Minibinder variants against a putative pre-16S rRNA nuclease from Alphaproteobacteria

Target sequence: MPICKLNHIKDAISGGQRLLGLDIGKKTIGLALSDKSLAIASPIKILWRSKFTPDIHSIFELVDQEEVGAMVLGWPANMDGSVGPRCDSVRDFAHAMMRIRDIPVVFQDERLSTQAVESAMVEADMTRAKRAQRRDALAAVWILQSALDRLHDDQITPSLPNR

Starting binder sequence: ESPYERVDRRVRERGLSPIERFFVLLDYFLERNEGEGDIEELLRVLREIFSDLSERQLESMESVVRWFRENQ

Backbone model:
């Protein structure tokens, strides 16, 4: 079963492999990559979605190039914690991906507050198109970093939501 | 007070989370000077504004800033 819990991810990967974080959006997929010691997440790419199969092949090329052993997908629950269409979309993406390549997947239950962020951005008079790209890159980093922090069993508080 | 501190004060009044506040500050930095702003000024202010975050979270935050500067 490729879907696993975070605390089993070290058993699912080889030493020296990295984790790839994904924030799956409607128009983009934000991608973040861990270092080999699984300590720090950094942004690596924003993929503008086209068709599923070419998009997945692009992601798998990155998996091979960077020696990725597992993926961390953001789980975009509603603000009240309920499962909505975004979660269904992420689940469908993961299932379709696994039909092509069986790679361990963890869902990270972190959320971004899009409504509050959009209100602040309108007040700051910023362009909408570049904001969407930046939001997706940031979300992917924080999704992955939250998972990495949990792997190290630190006393790091969950002070930054990945929503 | 720096421009970043003024922006952050306004977004705190709206109840935004730390990551949402960082996102706004990053957008302000990248848009205001067409990407020619002083990155070290922003990074210094971010460490002051977000002094409660873990070092790993701060390092990830800084990697995002540098990535967008270099890939803009």

Every structure and every effect on binding described here came from computation, and none was measured in an experiment.

1. R10Q/E31Y was predicted to make the binder neither tighter nor looser than the starting design, which remained the reference. Binder R10, in helix 1, had only grazed target E123, and Q10 made no lasting contact. In helix 2, Y31 gave up the salt bridge from E31 to target R134 and lay against target A124 instead. The new packing may have offset the lost charge pair.

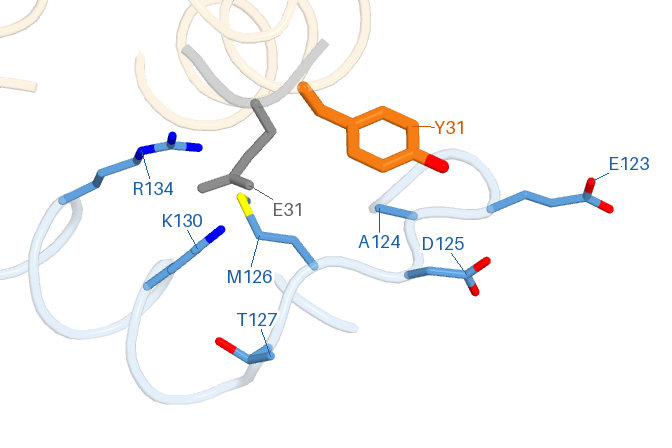
E31Y near target A124, M126 and R134, with the old side chain in gray, the new one in orange and target residues in blue. These views use one predicted model apiece and draw its polar contacts as dashes; the discussion ignores those that don't recur across predictions.

2. The D27S/Y28F/E31G/R56K variant was predicted to bind less strongly than the reference, and could not be placed reliably on the target. Binder D27 and E31 had both formed salt bridges with target R134, whereas Y28 and R56 had made only faint contacts. Removing both carboxylates from this face of helix 2 was a plausible cause.

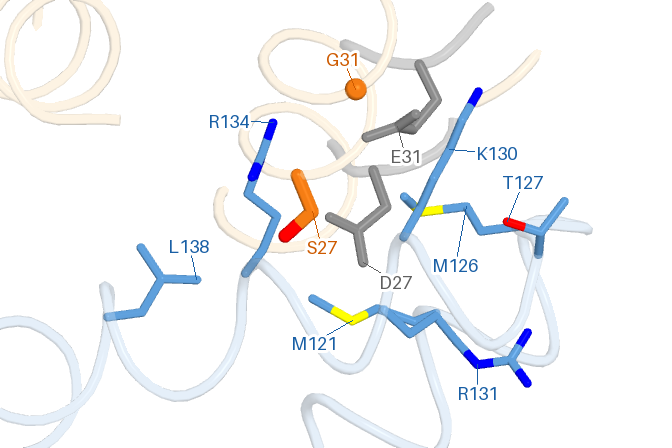
D27S and E31G near target M121, R131 and R134.

3. Assessed for binding to the target, Q57L/W67R was predicted to be weaker than the reference. Its pose was uncertain. In binder helix 4, Q57 had brushed target W142 and D149, while W67 had rested on the strand residues P43 and I44. A flexible, charged arginine was probably a poor substitute for an aromatic ring on that nonpolar patch.

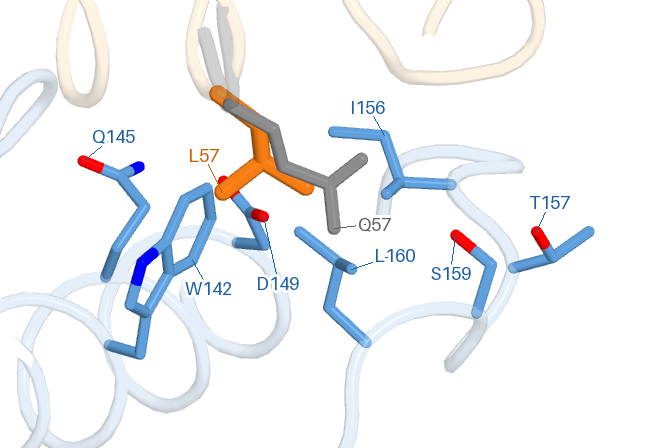
Q57L near target W142, Q145 and D149, with the variant laid onto the earlier design's pose.

4. With E59R/F68L, the binder's engagement with the target was predicted to be greatly enhanced, and this variant became the reference. Binder E59 had hardly reached target I40, but R59 lay against it. L68 kept the contacts of F68 with target R134 and A137. Elsewhere, binder I19 reached target L112, M61 reached L138 and R56 hydrogen-bonded to H152, although E20 no longer pressed against S113. A smaller side chain at 68 may have let helix 4 settle better, but the two changes were not tested separately.

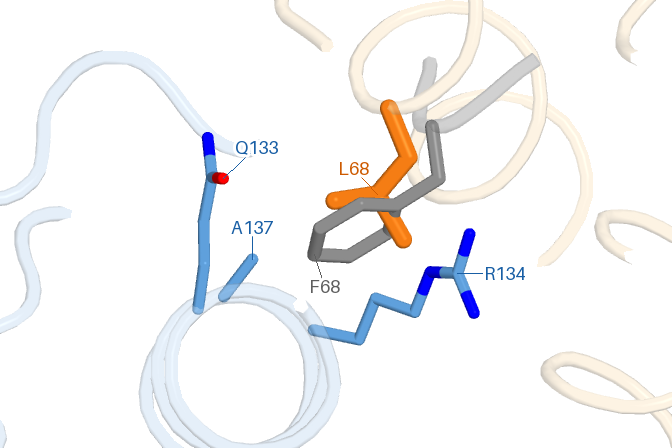
F68L near target Q133, R134 and A137.

5. E31A/Q57Y/R59G/Q72L was computed to be a large regression from the reference, with no dependable binding mode. It removed the salt bridge from binder E31 to target R134 and the side chain that had covered target I40. Glycine at 59 may also have destabilized helix 4. Binder Q57 and Q72 had been only marginally involved.

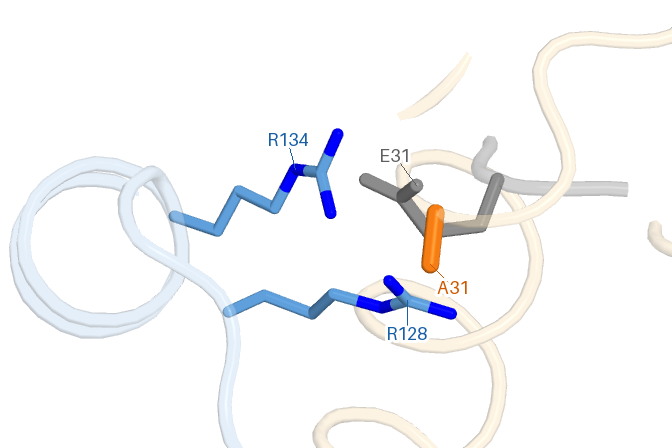
E31A near target R128 and R134, with the variant laid onto the earlier design's pose.

6. Following Q57S/R59M/S60M/L68T, predicted binding was sharply reduced, and the complex could not be modelled with confidence. Binder S60 had hydrogen-bonded to the backbone of target A41 and to Q145, in a spot where methionine may have been too large. Threonine at 68 offered less nonpolar surface to target R134 and A137 and is less suited to a helix than leucine.

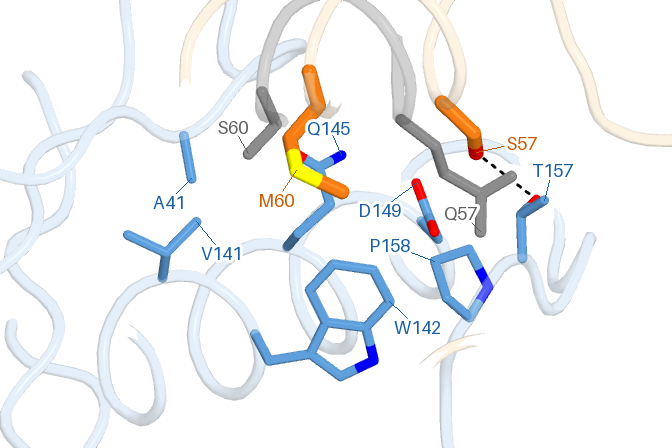
S60M and Q57S near target A41, W142, Q145 and D149.

7. E20D/F23E/L30I/L68K was expected to make the binder much looser than the reference. Binder F23 had spread across target V117, M121, R131, R134, R135 and L138, of which E23 kept only L138. The shorter D20 retained V117 but lost A116. I30 left target R134, and K68 only skimmed it, bringing like charges together. The loss probably reflected this general thinning of the interface.

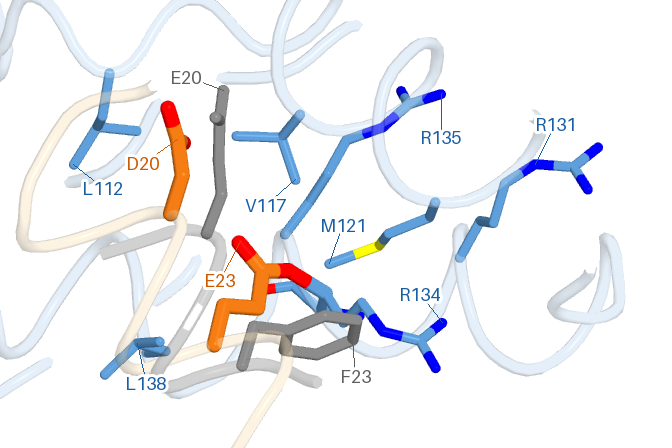
F23E and E20D near target V117, M121, R135 and L138.

8. The R14E/S17P/F23E/S60A variant was computed to bind less strongly, and it sat in a shifted pose. Binder E14 and P17 lost faint contacts with target E123 and L112, respectively, and E23 merely grazed M121. A60 stayed against target Q145 without the serine's hydrogen bonds. Binder L53 reached target W142, but I19 and E20 lost packing. Proline just ahead of helix 2, or repulsion between binder E14 and target E123, may have encouraged the shift.

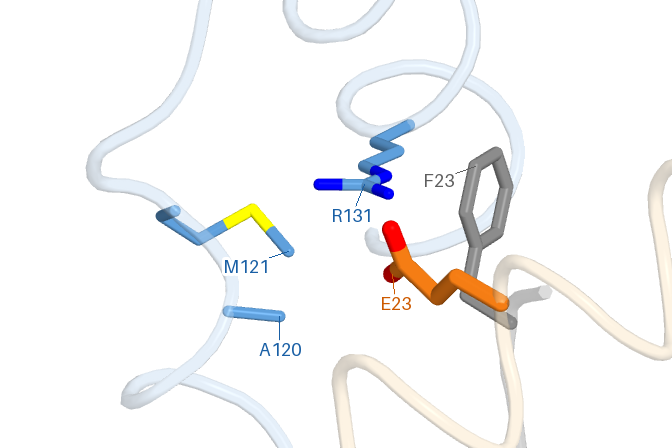
F23E near target A120, M121 and R131, with the old binder laid onto the new pose.

9. For R14Q/F23E/V45I/W67F, modelled binding to the target was stronger, and the variant became the reference. This time binder E23 lay along target V117, M121 and L138 and formed a salt bridge with R135. Its value evidently depended on the accompanying changes, since it had made no such bridge in variants 7 and 8. Binder F67 covered the same target residues as W67, namely P43 through I46 and A137. Binder Q14 lightly touched target A120, I45 stayed out of the interface, and R56 lost its hydrogen bond to target H152. The bridge was a plausible contributor, though no change was isolated.

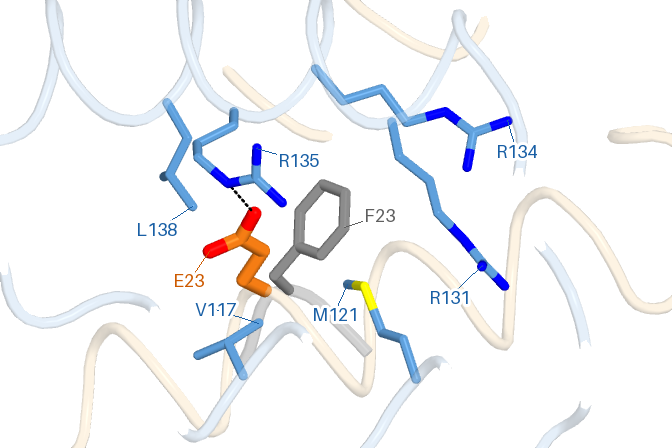
F23E near target V117, M121, R135 and L138.

10. On taking D27T/S63A/V64L/F67M, the binder was expected to engage the target far less well, and no convincing pose emerged. Binder D27 had bridged target R131 and R134, which neutral threonine could not do. In helix 4, S63 had met target S42, V64 had nestled among P43, L138 and V141, and F67 had covered the strand. Leucine may have crowded the valine's site, and methionine lacked the flat ring.

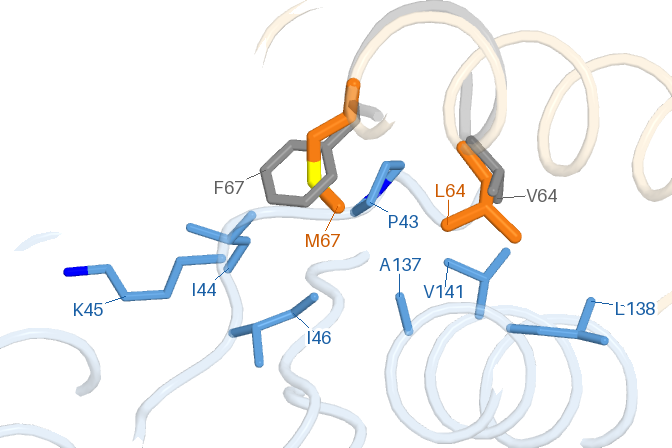
F67M and V64L near target P43, I44, L138 and V141.

11. E20L/E23Q/L30V/Q57V was a large predicted regression, again without a trustworthy pose. Q23 kept the shape of the binder's glutamate but lacked the charge that had paired with target R135. V57 could not supply the hydrogen bond that Q57 now made to target D149. Contacts of binder E20 with target V117 and of L30 with R134 were also at stake, so the cause remained unassigned.

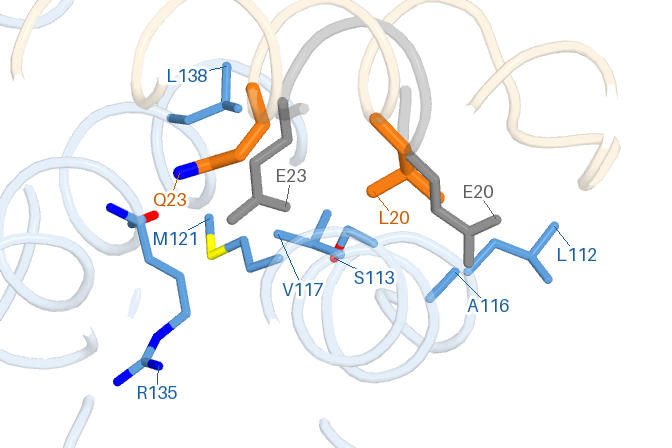
E23Q and E20L near target S113, V117 and R135.

12. Following D27F/S60A, computed binding fell steeply. Binder F27 lay against target M121 and R135 but forfeited the salt bridges to R131 and R134. A60 kept its contact with target Q145 and lost the hydrogen bond to the A41 backbone. New contacts from binder Y28 to target M126 and from E31 to T127 did not compensate. An uncharged ring seemed ill suited to this arginine cluster.

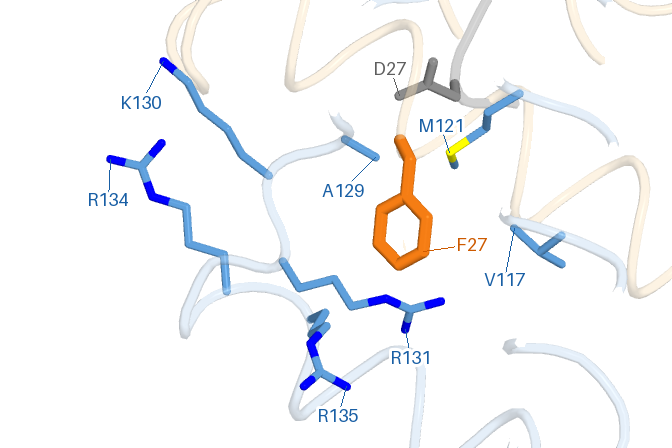
D27F near target M121, R131, R134 and R135.

13. E31D/L53F/S60A/M61L was predicted to make the binder tighter, and this variant became the reference. Binder L53 and M61 had lacked stable contacts in the previous reference, whereas F53 and L61 both met target W142, as did Q57. Binder D31 kept the salt bridge to target R134 while losing M126, and I19 left L138. A60 again gave up the backbone hydrogen bond, which was evidently dispensable here. Enclosing the tryptophan in nonpolar side chains was the likeliest source of the gain, and the tolerance of S60A pointed toward D27F as the problem in variant 12.

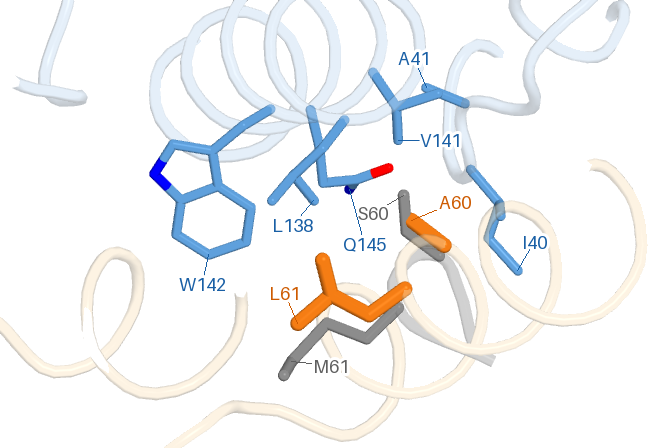
S60A and M61L near target A41, W142 and Q145.

14. The V11A/D27F variant was expected to bind less strongly than the reference. Binder V11 had only brushed target A120 and A124, and A11 lost those contacts. F27 rested on target M121, R134 and R135, but neither it nor binder D31 now formed a salt bridge with R134. D31 hydrogen-bonded to target T127 instead. As in variant 12, packing at 27 appeared unable to replace charge pairing.

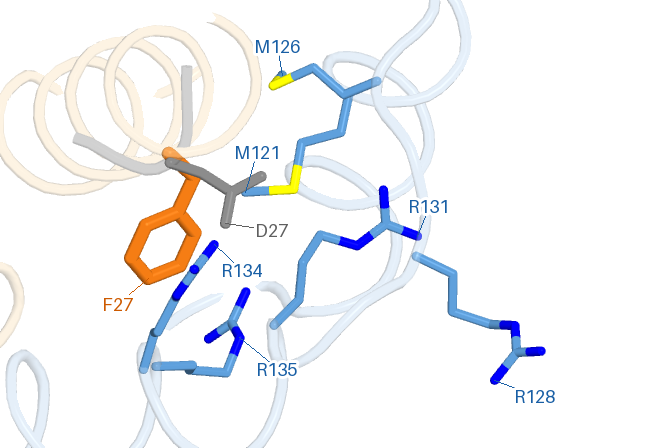
D27F near target M121, R131, R134 and R135.

15. V11A/Q14R/L16F/Q57F was predicted to bind the target far less strongly, and the binder moved to a different pose. Binder Q14 had lain against target A120 and hydrogen-bonded to E123, whereas R14 only grazed V122. F16 lost the leucine's contacts with target A116 and A120, perhaps because it was too bulky for that flat surface. F57 met target W142 and Q145 but could not hydrogen-bond to D149. Binder E20 and E23 both left target V117, and new hydrogen bonds from binder S54 and S63 did not make up the difference.

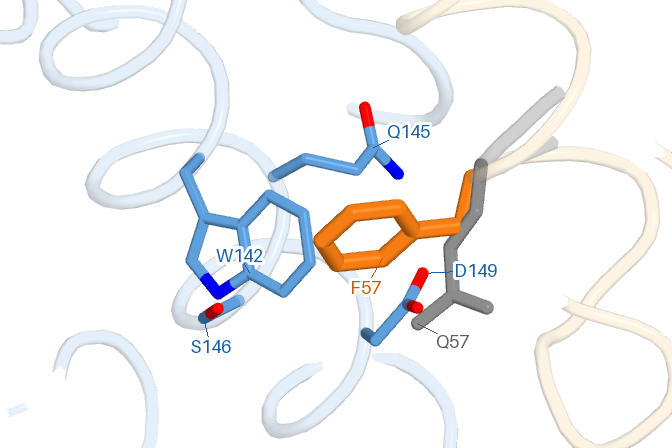
Q57F near target W142, Q145 and D149.

16. With L16I/E20L/R59E/Q72R, engagement with the target was expected to be severely impaired. Binder I16 moved from target A116 and A120 to V117, which E23 lost. L20 stayed close to target S113 and V117 but lacked the glutamate's hydrogen bond to the S113 backbone. Binder E59 still lay against target I40, so the contacts did not explain any cost of reversing that charge. R72 made no stable contact.

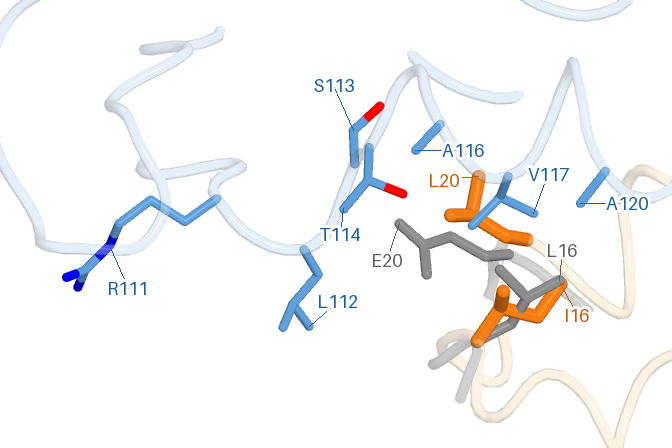
E20L and L16I near target S113, A116, V117 and A120.

17. L61N/L68F was computed to be a major regression from the reference. Polar N61 lost the contact of binder L61 with target W142. F68 kept target R134 and A137 and added I46, yet the hydrogen bonds from binder E20 to target S113 and from Q57 to D149 disappeared. Uncovering the tryptophan probably hurt, and the larger ring at 68 may have disturbed the seating of helix 4, consistent with variant 4.

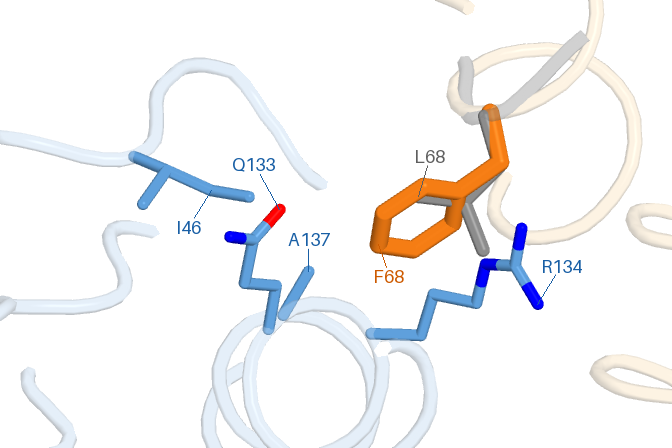
L68F near target I46, R134 and A137.

18. Following I19W/L30D/R56Y/A60G, predicted binding was greatly reduced, and the binder had no well-defined position. Binder I19 had fitted against target L112 and W142, where tryptophan may have been too large. D30 removed the leucine that had flanked target R134, and Y56 replaced an arginine lying along target A39, I40 and H152. G60 removed the methyl group facing target Q145 and may have loosened helix 4.

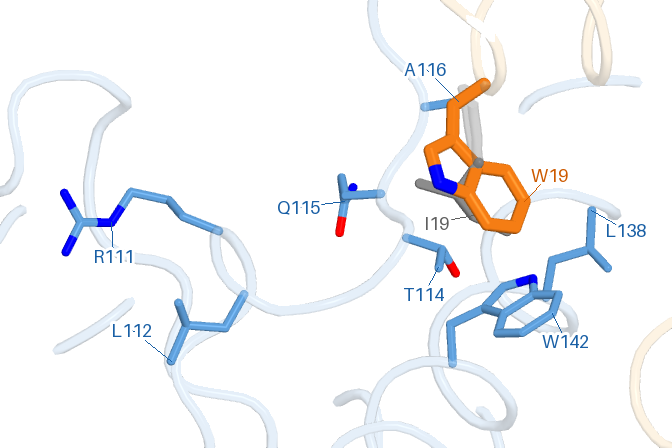
I19W near target L112, L138 and W142.

Variant 13 was the best design overall, with a confidently modelled interface and much stronger predicted binding than the start. It carried the changes from variants 4, 9 and 13, together R14Q/F23E/E31D/V45I/L53F/E59R/S60A/M61L/W67F/F68L.

Final binder sequence: ESPYERVDRRVREQGLSPIERFEVLLDYFLDRNEGEGDIEELLRILREIFSDFSERQLRALESVVRFLRENQ

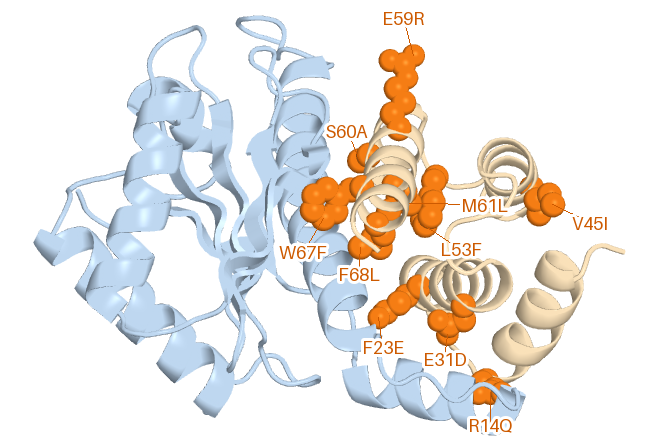
The final complex, with the target in pale blue, the binder in pale orange and side chains that differ from the start as orange spheres.

The predictions favored a binder that met the target's arginines with acids and its nonpolar patches with closely fitting side chains, although all changes were tested in combination. On binder helix 2, they favored aspartate at 27 and an acid at 31 for target R134, with L30 alongside. Glutamate at 23 suited the site when it could reach target R135. Binder E20 hydrogen-bonded to the target's S113 backbone, while Q14 and L16 covered the surface around A120.

Around target W142, the predictions favored nonpolar I19, F53 and L61 on the binder, with Q57 also bonding to target D149. Along helix 4, they favored arginine at 59 by target I40, alanine or serine at 60 by Q145, valine at 64 among P43, L138 and V141, an aromatic ring at 67 over the strand, and leucine at 68 by R134 and A137. They disfavored variants that neutralized binder position 27, put leucine at 20, placed polar side chains at 61 or 68, introduced glycine into helix 4, or added bulk at 16, 19, 60 or 64.